Q: The target is a bacterial GIY-YIG nuclease family protein: MKRAWVYILKCSDGTYYTGSTTNIDLRIKEHQLGEGAEWTKKRLPIEVLFTQEMPDEDSAYLAEQKVKKWSGAKKEVLIASDWDLLQYLAKKLAFRMKK

The starting nanobody, numbered sequentially, is: QVQLVESGGGLVQAGGSLRLSCAASGYIFNVRVMGWFRQAPGKEREGVAAMSVIGSSTLYADSVKGRFTISRDKGKNTVYLQMDSLKPEDTATYYCAAVAPTLFGPPREHWGQGTQVTVSS

Co-folded model of the target and the binder:
């Protein structure tokens, strides 16, 4: 089964770029070097905010197409989810308040 | 794949200090929270401290607040637990955990193998 990823980059102007690839390490390097997409090339430096391995190339592409349609605000919710994940961890894993 | 490797455990006298390290490697871009958990023999695993690795929020168990400090090295994807004023009841295996969101499902958890901390009287 060929490995594939969907990813989100933050560009220097605050915009987001969503893509998919079968080689995440190479693709991120291409973007960082200005050899990726025209959008990211003109908006360096880029920051990698999110990557997710998908079951296959088709799934990664479908995820890319869905996430591309997300508003910037919806992408921000995913990216800045640290408080929600702290609460998830505290609740699920019994952050016990010794009493 | 995210891999977590703990280090810095050992034997220490009560009142002493230890510093645990957790080095994260792999596709760590998604990780938003890292934390420390512990499990003593015959007890359930419990949370000790956790922090946002993209912001400044922290969480501590009441039993360690004021004695333990969680921190991170922005440049090395390493999270630390500074443990001061150690007590025999802090004796446990300490585990590092990392939590990441997913696009379409529950958060993904990653766990280290654990490092032993033993505090003698």
């Amino acid at each position: 089964m060929k490995r594939a990823w969907v990813y989100i980059l933050k560009c220097s102007d605050g915009t987001y770029y969503t893509g998919s690839t079968t080689n995440i390490d190479l693709r991120i390097k291409e973007h960082q070097l200005g050899e990726g997409a025209e959008w990211t090339k003109k908006r360096l430096p880029i920051e990698v905010l999110f990557t997710q391995e998908m079951p296959d190339e088709d799934s990664a592409y479908l995820a890319e197409q869905k996430v591309k349609k997300w508003s910037g605000a919806k992408k921000e919710v995913l990216i800045a989810s640290d408080w929600d994940l702290l609460q998830y961890l505290a609740k699920k894993l019994a952050f016990r308040m010794k009493k | 794949q995210v891999q977590l490797v703990e280090s810095g455990g050992g034997l220490v006298q009560a009142g002493g200090s230890l510093r645990l390290s957790c080095a994260a490697s792999g596709y760590i871009f998604n990780v938003r929270v890292m934390g420390w958990f512990r499990q003593a023999p015959g007890k359930e695993r419990e949370g000790v401290a956790a922090m946002s690795v993209i912001g400044s929020s922290t969480l501590y168990a009441d039993s360690v607040k004021g004695r333990f400090t969680i921190s991170r090295d922005k440049g090395k994807n390493t999270v630390y637990l500074q443990m001061d004023s150690l007590k025999p009841e802090d004796t446990a295996t300490y585990y590092c955990a990392a939590v990441a969101p997913t696009l379409f499902g529950p958060p993904r958890e990653h766990w280290g193998q654990g490092t032993q901390v033993t505090v003698s009287s």

A: All structures and effects on binding described here are computed predictions, not laboratory measurements.

Q: What do the nanobody mutations Phe29→Gly, Thr102→Phe and Glu109→Asp do together?

A: The modelled interface improves, and this becomes the working design. In CDR1, Gly29 gives up phenylalanine's packing against target Val48 and Thr51. In CDR3, Phe102 rests against target Gln52, which threonine only grazed, while the shorter Asp109 keeps the hydrogen bond to target Tyr88 and the salt bridge to Lys92. Binder Tyr27 loses its hydrogen bond to target Asp25. No single mutation can take the credit.

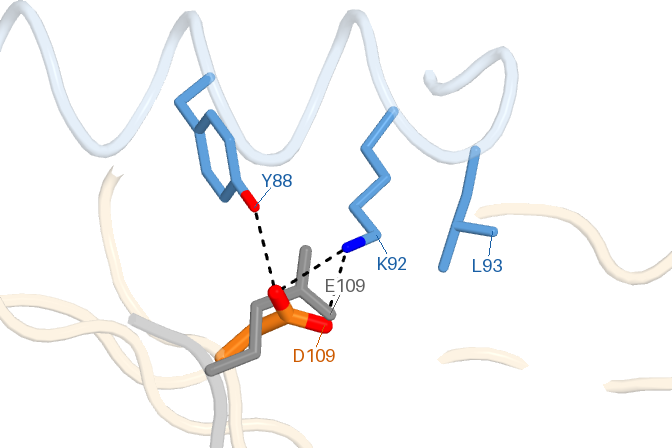
Glu109→Asp near target Tyr88, Lys92 and Leu93, with the old side chain gray, the new one orange and target residues blue. Throughout, dashed lines are the polar contacts of just the one model drawn; some don't hold up in repeat predictions, and the text doesn't count them.

Q: What about Pro107→Phe in CDR3?

A: The modelled interface deteriorates sharply. Phenylalanine keeps proline's contacts with target Leu85 and Tyr88 and adds Asp84, but binder Leu103 loses packing against target Gln52 and Val67. Proline's rigid ring may help shape the loop.

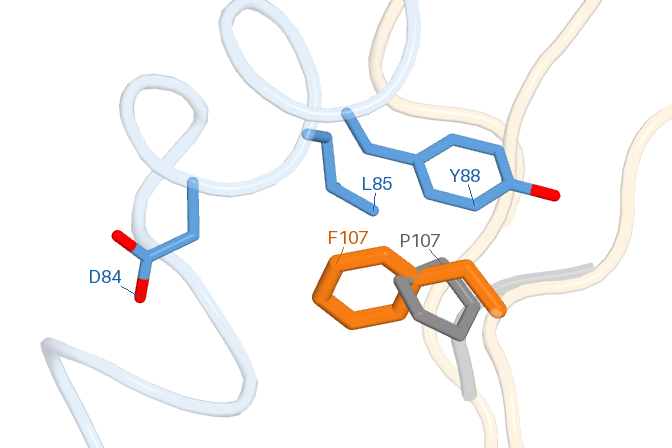
Pro107→Phe beside target Asp84, Leu85 and Tyr88.

Q: How do Tyr27→Arg, Asn30→Leu and Leu103→Met fare?

A: They make the modelled interface deteriorate severely, leaving no reliable placement for the nanobody. Tyr27 only brushed target Trp5, but Asn30 hydrogen-bonded to the backbone of target Thr51, which leucine's side chain cannot do. Leu103 nestled among target Phe50, Val67, Trp70 and Ile79, where flexible methionine may fit differently. Their effects cannot be separated.

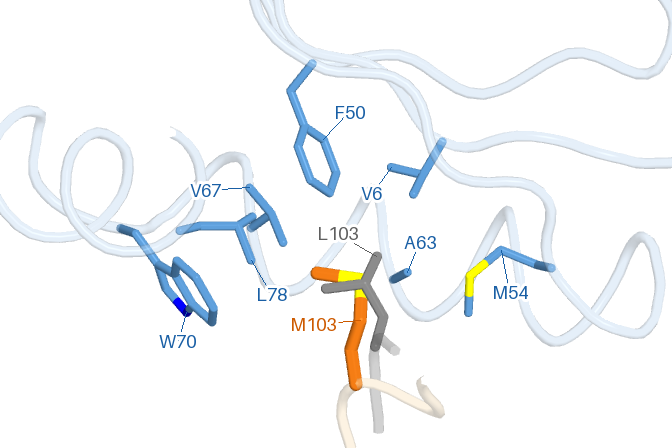
Leu103→Met among target residues including Phe50, Val67 and Trp70.

Q: And Tyr27→Ser alone?

A: The modelled interface improves, so Ser27 joins the working design. Tyrosine's faint touch on target Trp5 disappears, serine makes no lasting contact, and binder Leu103 stops packing against target Gln52. These contacts do not explain the gain, though the ring is evidently dispensable.

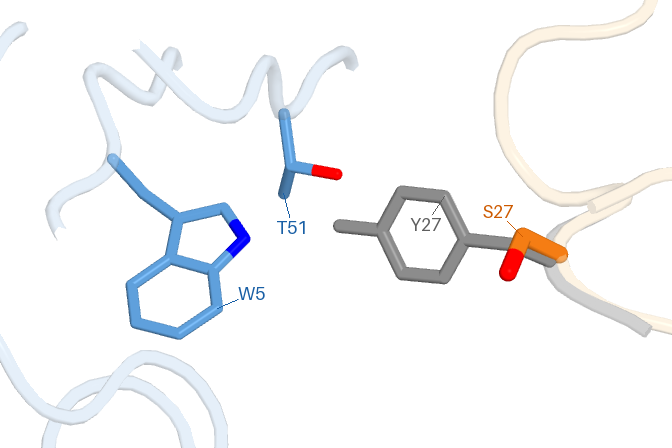
Tyr27→Ser near target Trp5 and Thr51.

Q: What follows from Val33→Ala, Ile54→Ser and Phe102→Thr?

A: A large deterioration of the modelled interface. In CDR1, Ala33 still reaches target Leu86 and Leu89 but loses Leu85. In CDR2, Ser54 hydrogen-bonds to target Asp82 instead of packing against it, while binder Ser52 loses its own bond to that aspartate. Thr102 only skims target Gln52. All three side chains shrink, so reduced packing is a plausible shared cause.

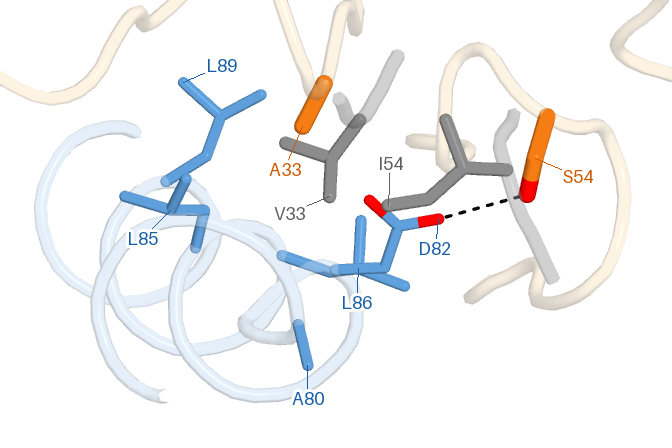
Val33→Ala and Ile54→Ser with target Asp82, Leu85, Leu86 and Leu89.

Q: Does Ile54→Arg suit that spot near target Asp82?

A: The modelled interface deteriorates greatly. Arg54 leaves Asp82 and hydrogen-bonds to the backbone of target Leu49. Binder Arg32 loses its own bond to that backbone and forms a salt bridge with Asp82. The new arginine seems to displace a well-placed one, and the added charge pair does not compensate.

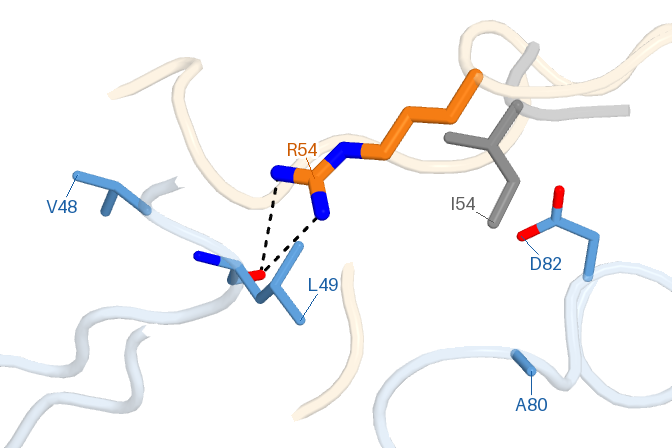
Ile54→Arg near target Val48, Leu49, Ala80 and Asp82.

Q: What happens with Arg32→Val, Ala50→Phe and Phe102→Asn?

A: The modelled interface deteriorates drastically, and no dependable complex emerges. Valine cannot replace Arg32's hydrogen bonds to the backbone of target Leu49 and Ile79. Ala50, in CDR2, lay just within reach of target Leu86, Leu89 and Phe95, where a ring may be too bulky. Asn102 removes the aromatic surface that met target Gln52. Any of these could contribute.

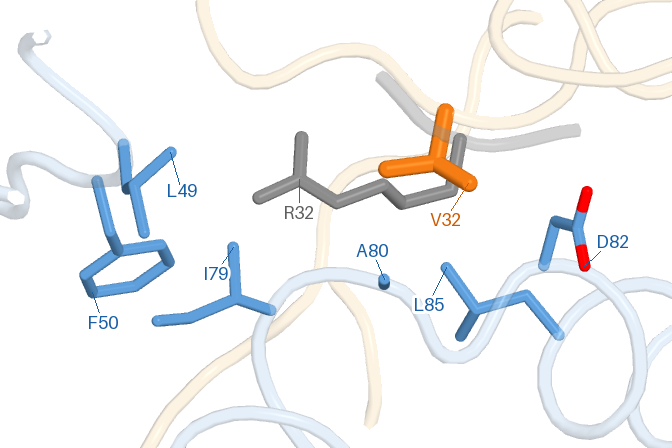
Arg32→Val with target residues including Leu49, Ile79 and Leu85.

Q: And the trial with Gly35→Leu, Ala50→Thr and Pro107→Ile?

A: Here the modelled interface deteriorates steeply, with the nanobody's position left uncertain. Gly35, in CDR1, and Ala50 both lay close to target Leu89, so larger side chains might crowd it. Isoleucine also removes the proline ring that sat against target Leu85 and Tyr88. The cause is not isolated.

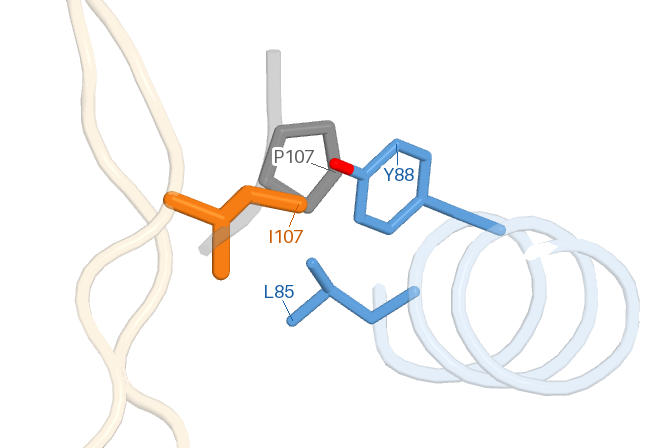
Pro107→Ile beside target Leu85 and Tyr88.

Q: How about Ala50→Gly, Phe102→Tyr and Leu103→Asn?

A: The modelled interface deteriorates heavily, with no trustworthy arrangement of the two proteins. Gly50 loses a methyl group near target Leu86, and Tyr102 adds a hydroxyl to the ring that met target Gln52. Asn103 puts a polar amide where leucine filled a hydrophobic pocket, making it a chemically likely but unproven culprit.

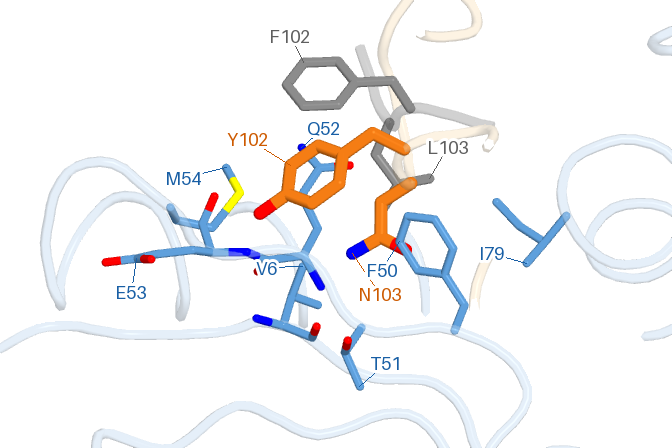
Leu103→Asn and Phe102→Tyr, laid onto the earlier design's pose, near target Val6, Phe50, Gln52 and Ile79.

Q: What comes of Ala50→Thr, Pro101→Leu and Asp109→Glu?

A: The modelled interface deteriorates markedly, and the nanobody shifts. Thr50 still makes only glancing contact. In CDR3, Leu101 keeps target Leu85 but loses Phe50. Glu109 forms salt bridges with target Lys92 and Arg96 but drops the hydrogen bond to Tyr88. Binder Arg32 also loses its bond to target Ile79. The shift makes individual effects hard to read.

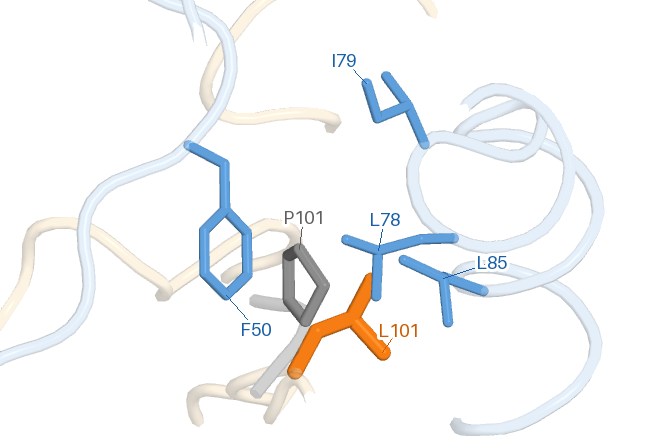
Pro101→Leu among target Phe50, Leu78, Ile79 and Leu85.

Q: What do Ala50→Gly, Gly55→Arg and Leu103→Met give?

A: A severe deterioration of the modelled interface, without a credible docking position. Gly50 removes a lightly touching methyl group, Arg55 adds bulk and charge to CDR2 near target Asp82, and Met103 replaces the branched leucine in the hydrophobic pocket. Positions 50 and 103 never change alone, so their roles remain uncertain.

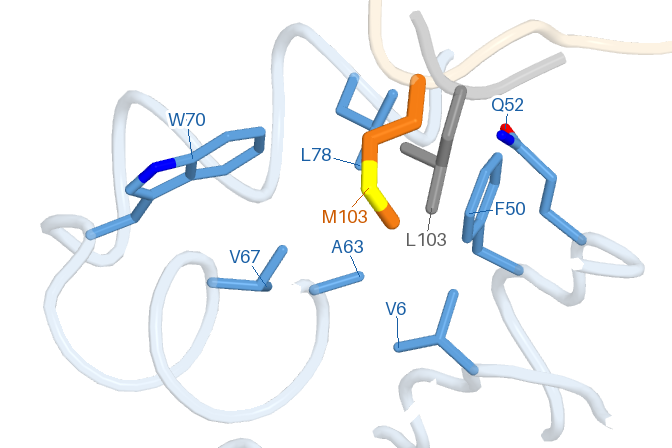
Leu103→Met with target residues including Phe50, Gln52, Val67 and Trp70.

Q: What does Gly55→Gln do by itself?

A: The modelled interface deteriorates, though less steeply. Glutamine packs against target Asp82, which glycine hardly reached, but binder Ile54 loses its contact there. The new side chain may compete with its neighbour, or the turn may need glycine's backbone freedom.

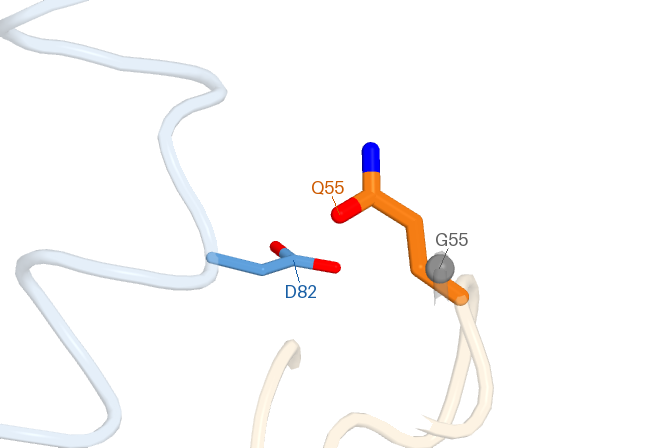
Gly55→Gln beside target Asp82.

Q: And Ser52→Asn, also in CDR2?

A: It makes the modelled interface deteriorate greatly. Asparagine still touches target Asp82, but serine's hydrogen bond is gone, as is binder Ile54's packing. A short hydroxyl apparently meets this carboxylate at a distance and angle that the longer amide cannot match.

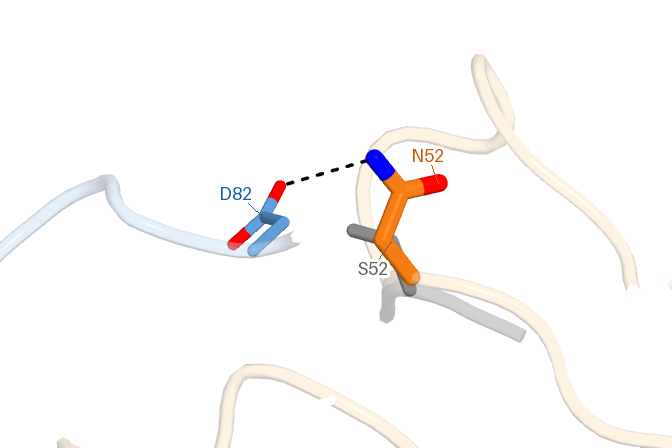
Ser52→Asn beside target Asp82.

Q: How does Pro106→Glu in CDR3 turn out?

A: The modelled interface deteriorates substantially. Proline had no persistent target contact, and glutamate merely brushes target Tyr88. Further away, binder Val33 trades target Leu89 for Asp82. Direct contacts explain little, so this proline may matter by restraining the loop.

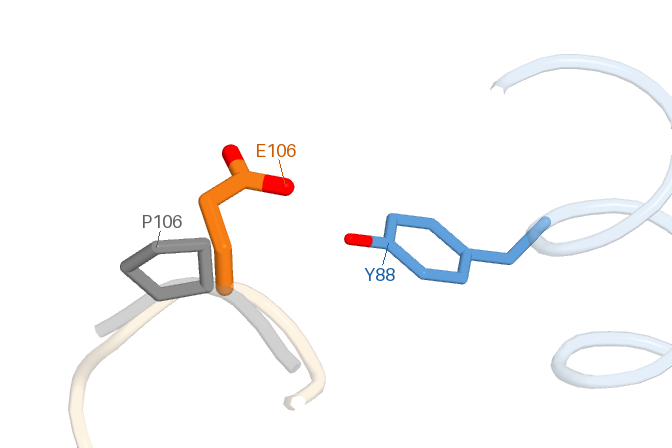
Pro106→Glu near target Tyr88.

Q: What about Leu59→Tyr in CDR2?

A: The modelled interface deteriorates. Leucine packed against target Leu86, whereas tyrosine finds no stable partner, and binder Val33 loses target Leu89. Gains elsewhere, including a backbone hydrogen bond from binder Pro107 to target Tyr88, do not make up for this. A compact aliphatic side chain seems to fit better.

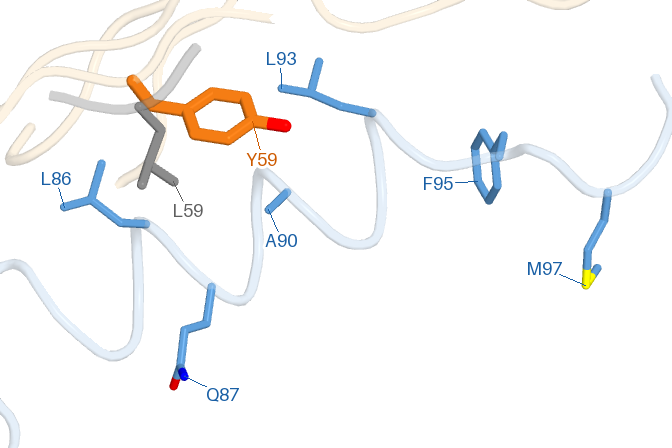
Leu59→Tyr with target residues including Leu86, Ala90 and Phe95.

Q: And Ile28→Thr in CDR1?

A: The modelled interface is essentially unchanged, and the working design keeps Ile28. Neither side chain holds a contact with the target, which probably explains the tolerance.

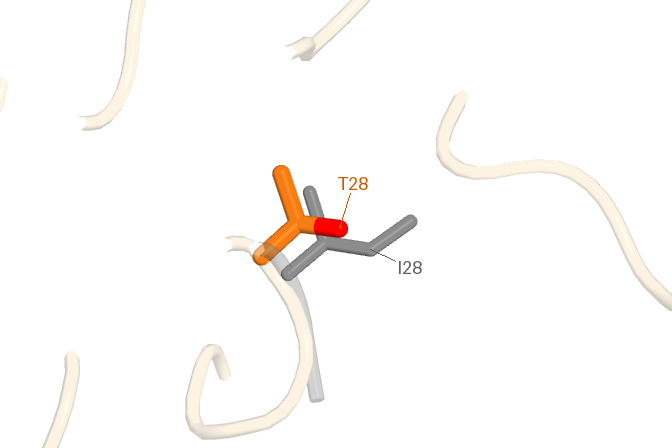
Ile28→Thr, with no target residue close enough to be drawn.

Q: What does Asn30→Phe do?

A: The modelled interface deteriorates sharply. Phenylalanine spreads over target Val48, Leu49 and Phe50 but forfeits asparagine's hydrogen bond to the Thr51 backbone. Binder Val33 also loses target Leu89, and binder Leu103 trades target Ile79 for Leu78. As the earlier trial containing Leu30 also suggests, this strand seems to need a polar partner.

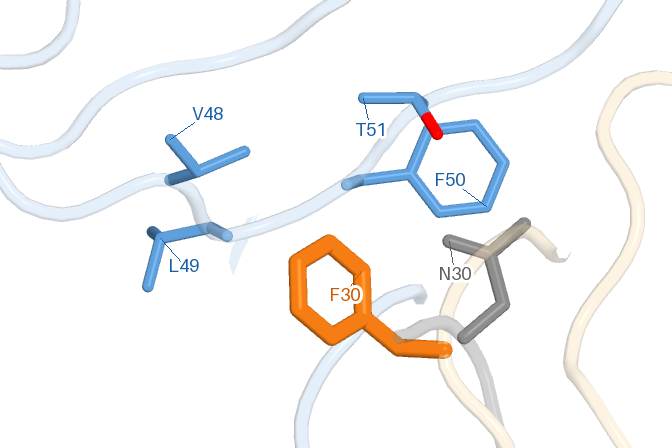
Asn30→Phe against target Val48, Leu49, Phe50 and Thr51.

Q: Which design is best overall?

A: The one carrying Tyr27→Ser, Phe29→Gly, Thr102→Phe and Glu109→Asp. Its modelled interface improves greatly on the start, although the prediction is only moderately confident.

Its sequence is: QVQLVESGGGLVQAGGSLRLSCAASGSIGNVRVMGWFRQAPGKEREGVAAMSVIGSSTLYADSVKGRFTISRDKGKNTVYLQMDSLKPEDTATYYCAAVAPFLFGPPRDHWGQGTQVTVSS

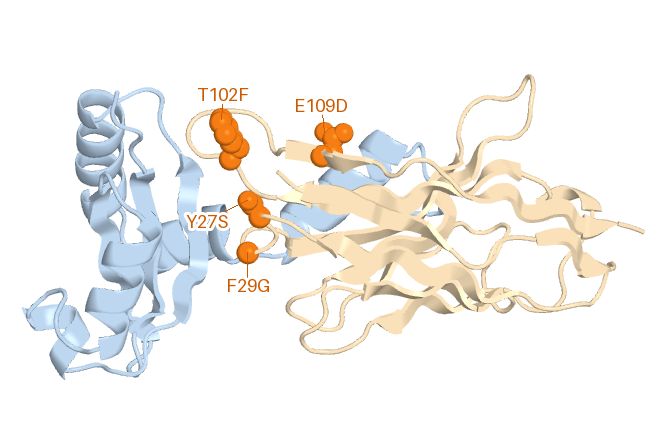
The final complex, with the target pale blue, the binder pale orange and side chains that differ from the start as orange spheres.

Q: What does this target want from a binder?

A: The predictions favor hydrophobic packing at two sites. Binder Leu103 fills the pocket of target Phe50, Val67, Trp70 and Ile79, flanked by binder Phe102 and Phe104. Binder Val33, Leu59, Val99, Pro101 and Pro107 cover the helical stretch bearing target Leu85, Leu86, Tyr88 and Leu89.

They also favor precisely placed polar groups: binder Asn30 and Arg32 bonding to the target backbone, a small hydroxyl at Ser52 for target Asp82 with Ile54 alongside, and a carboxylate at binder position 109 for target Tyr88 and Lys92.

Binder positions 27 and 29 can be small, and 28 tolerates threonine. The predictions argue against replacing Pro106 or Pro107, enlarging the side chains at 52, 54, 55 or 59, and trading Asn30's hydrogen bond for hydrophobic bulk. Keeping Ala50 also looks prudent, though that evidence comes only from combined mutations.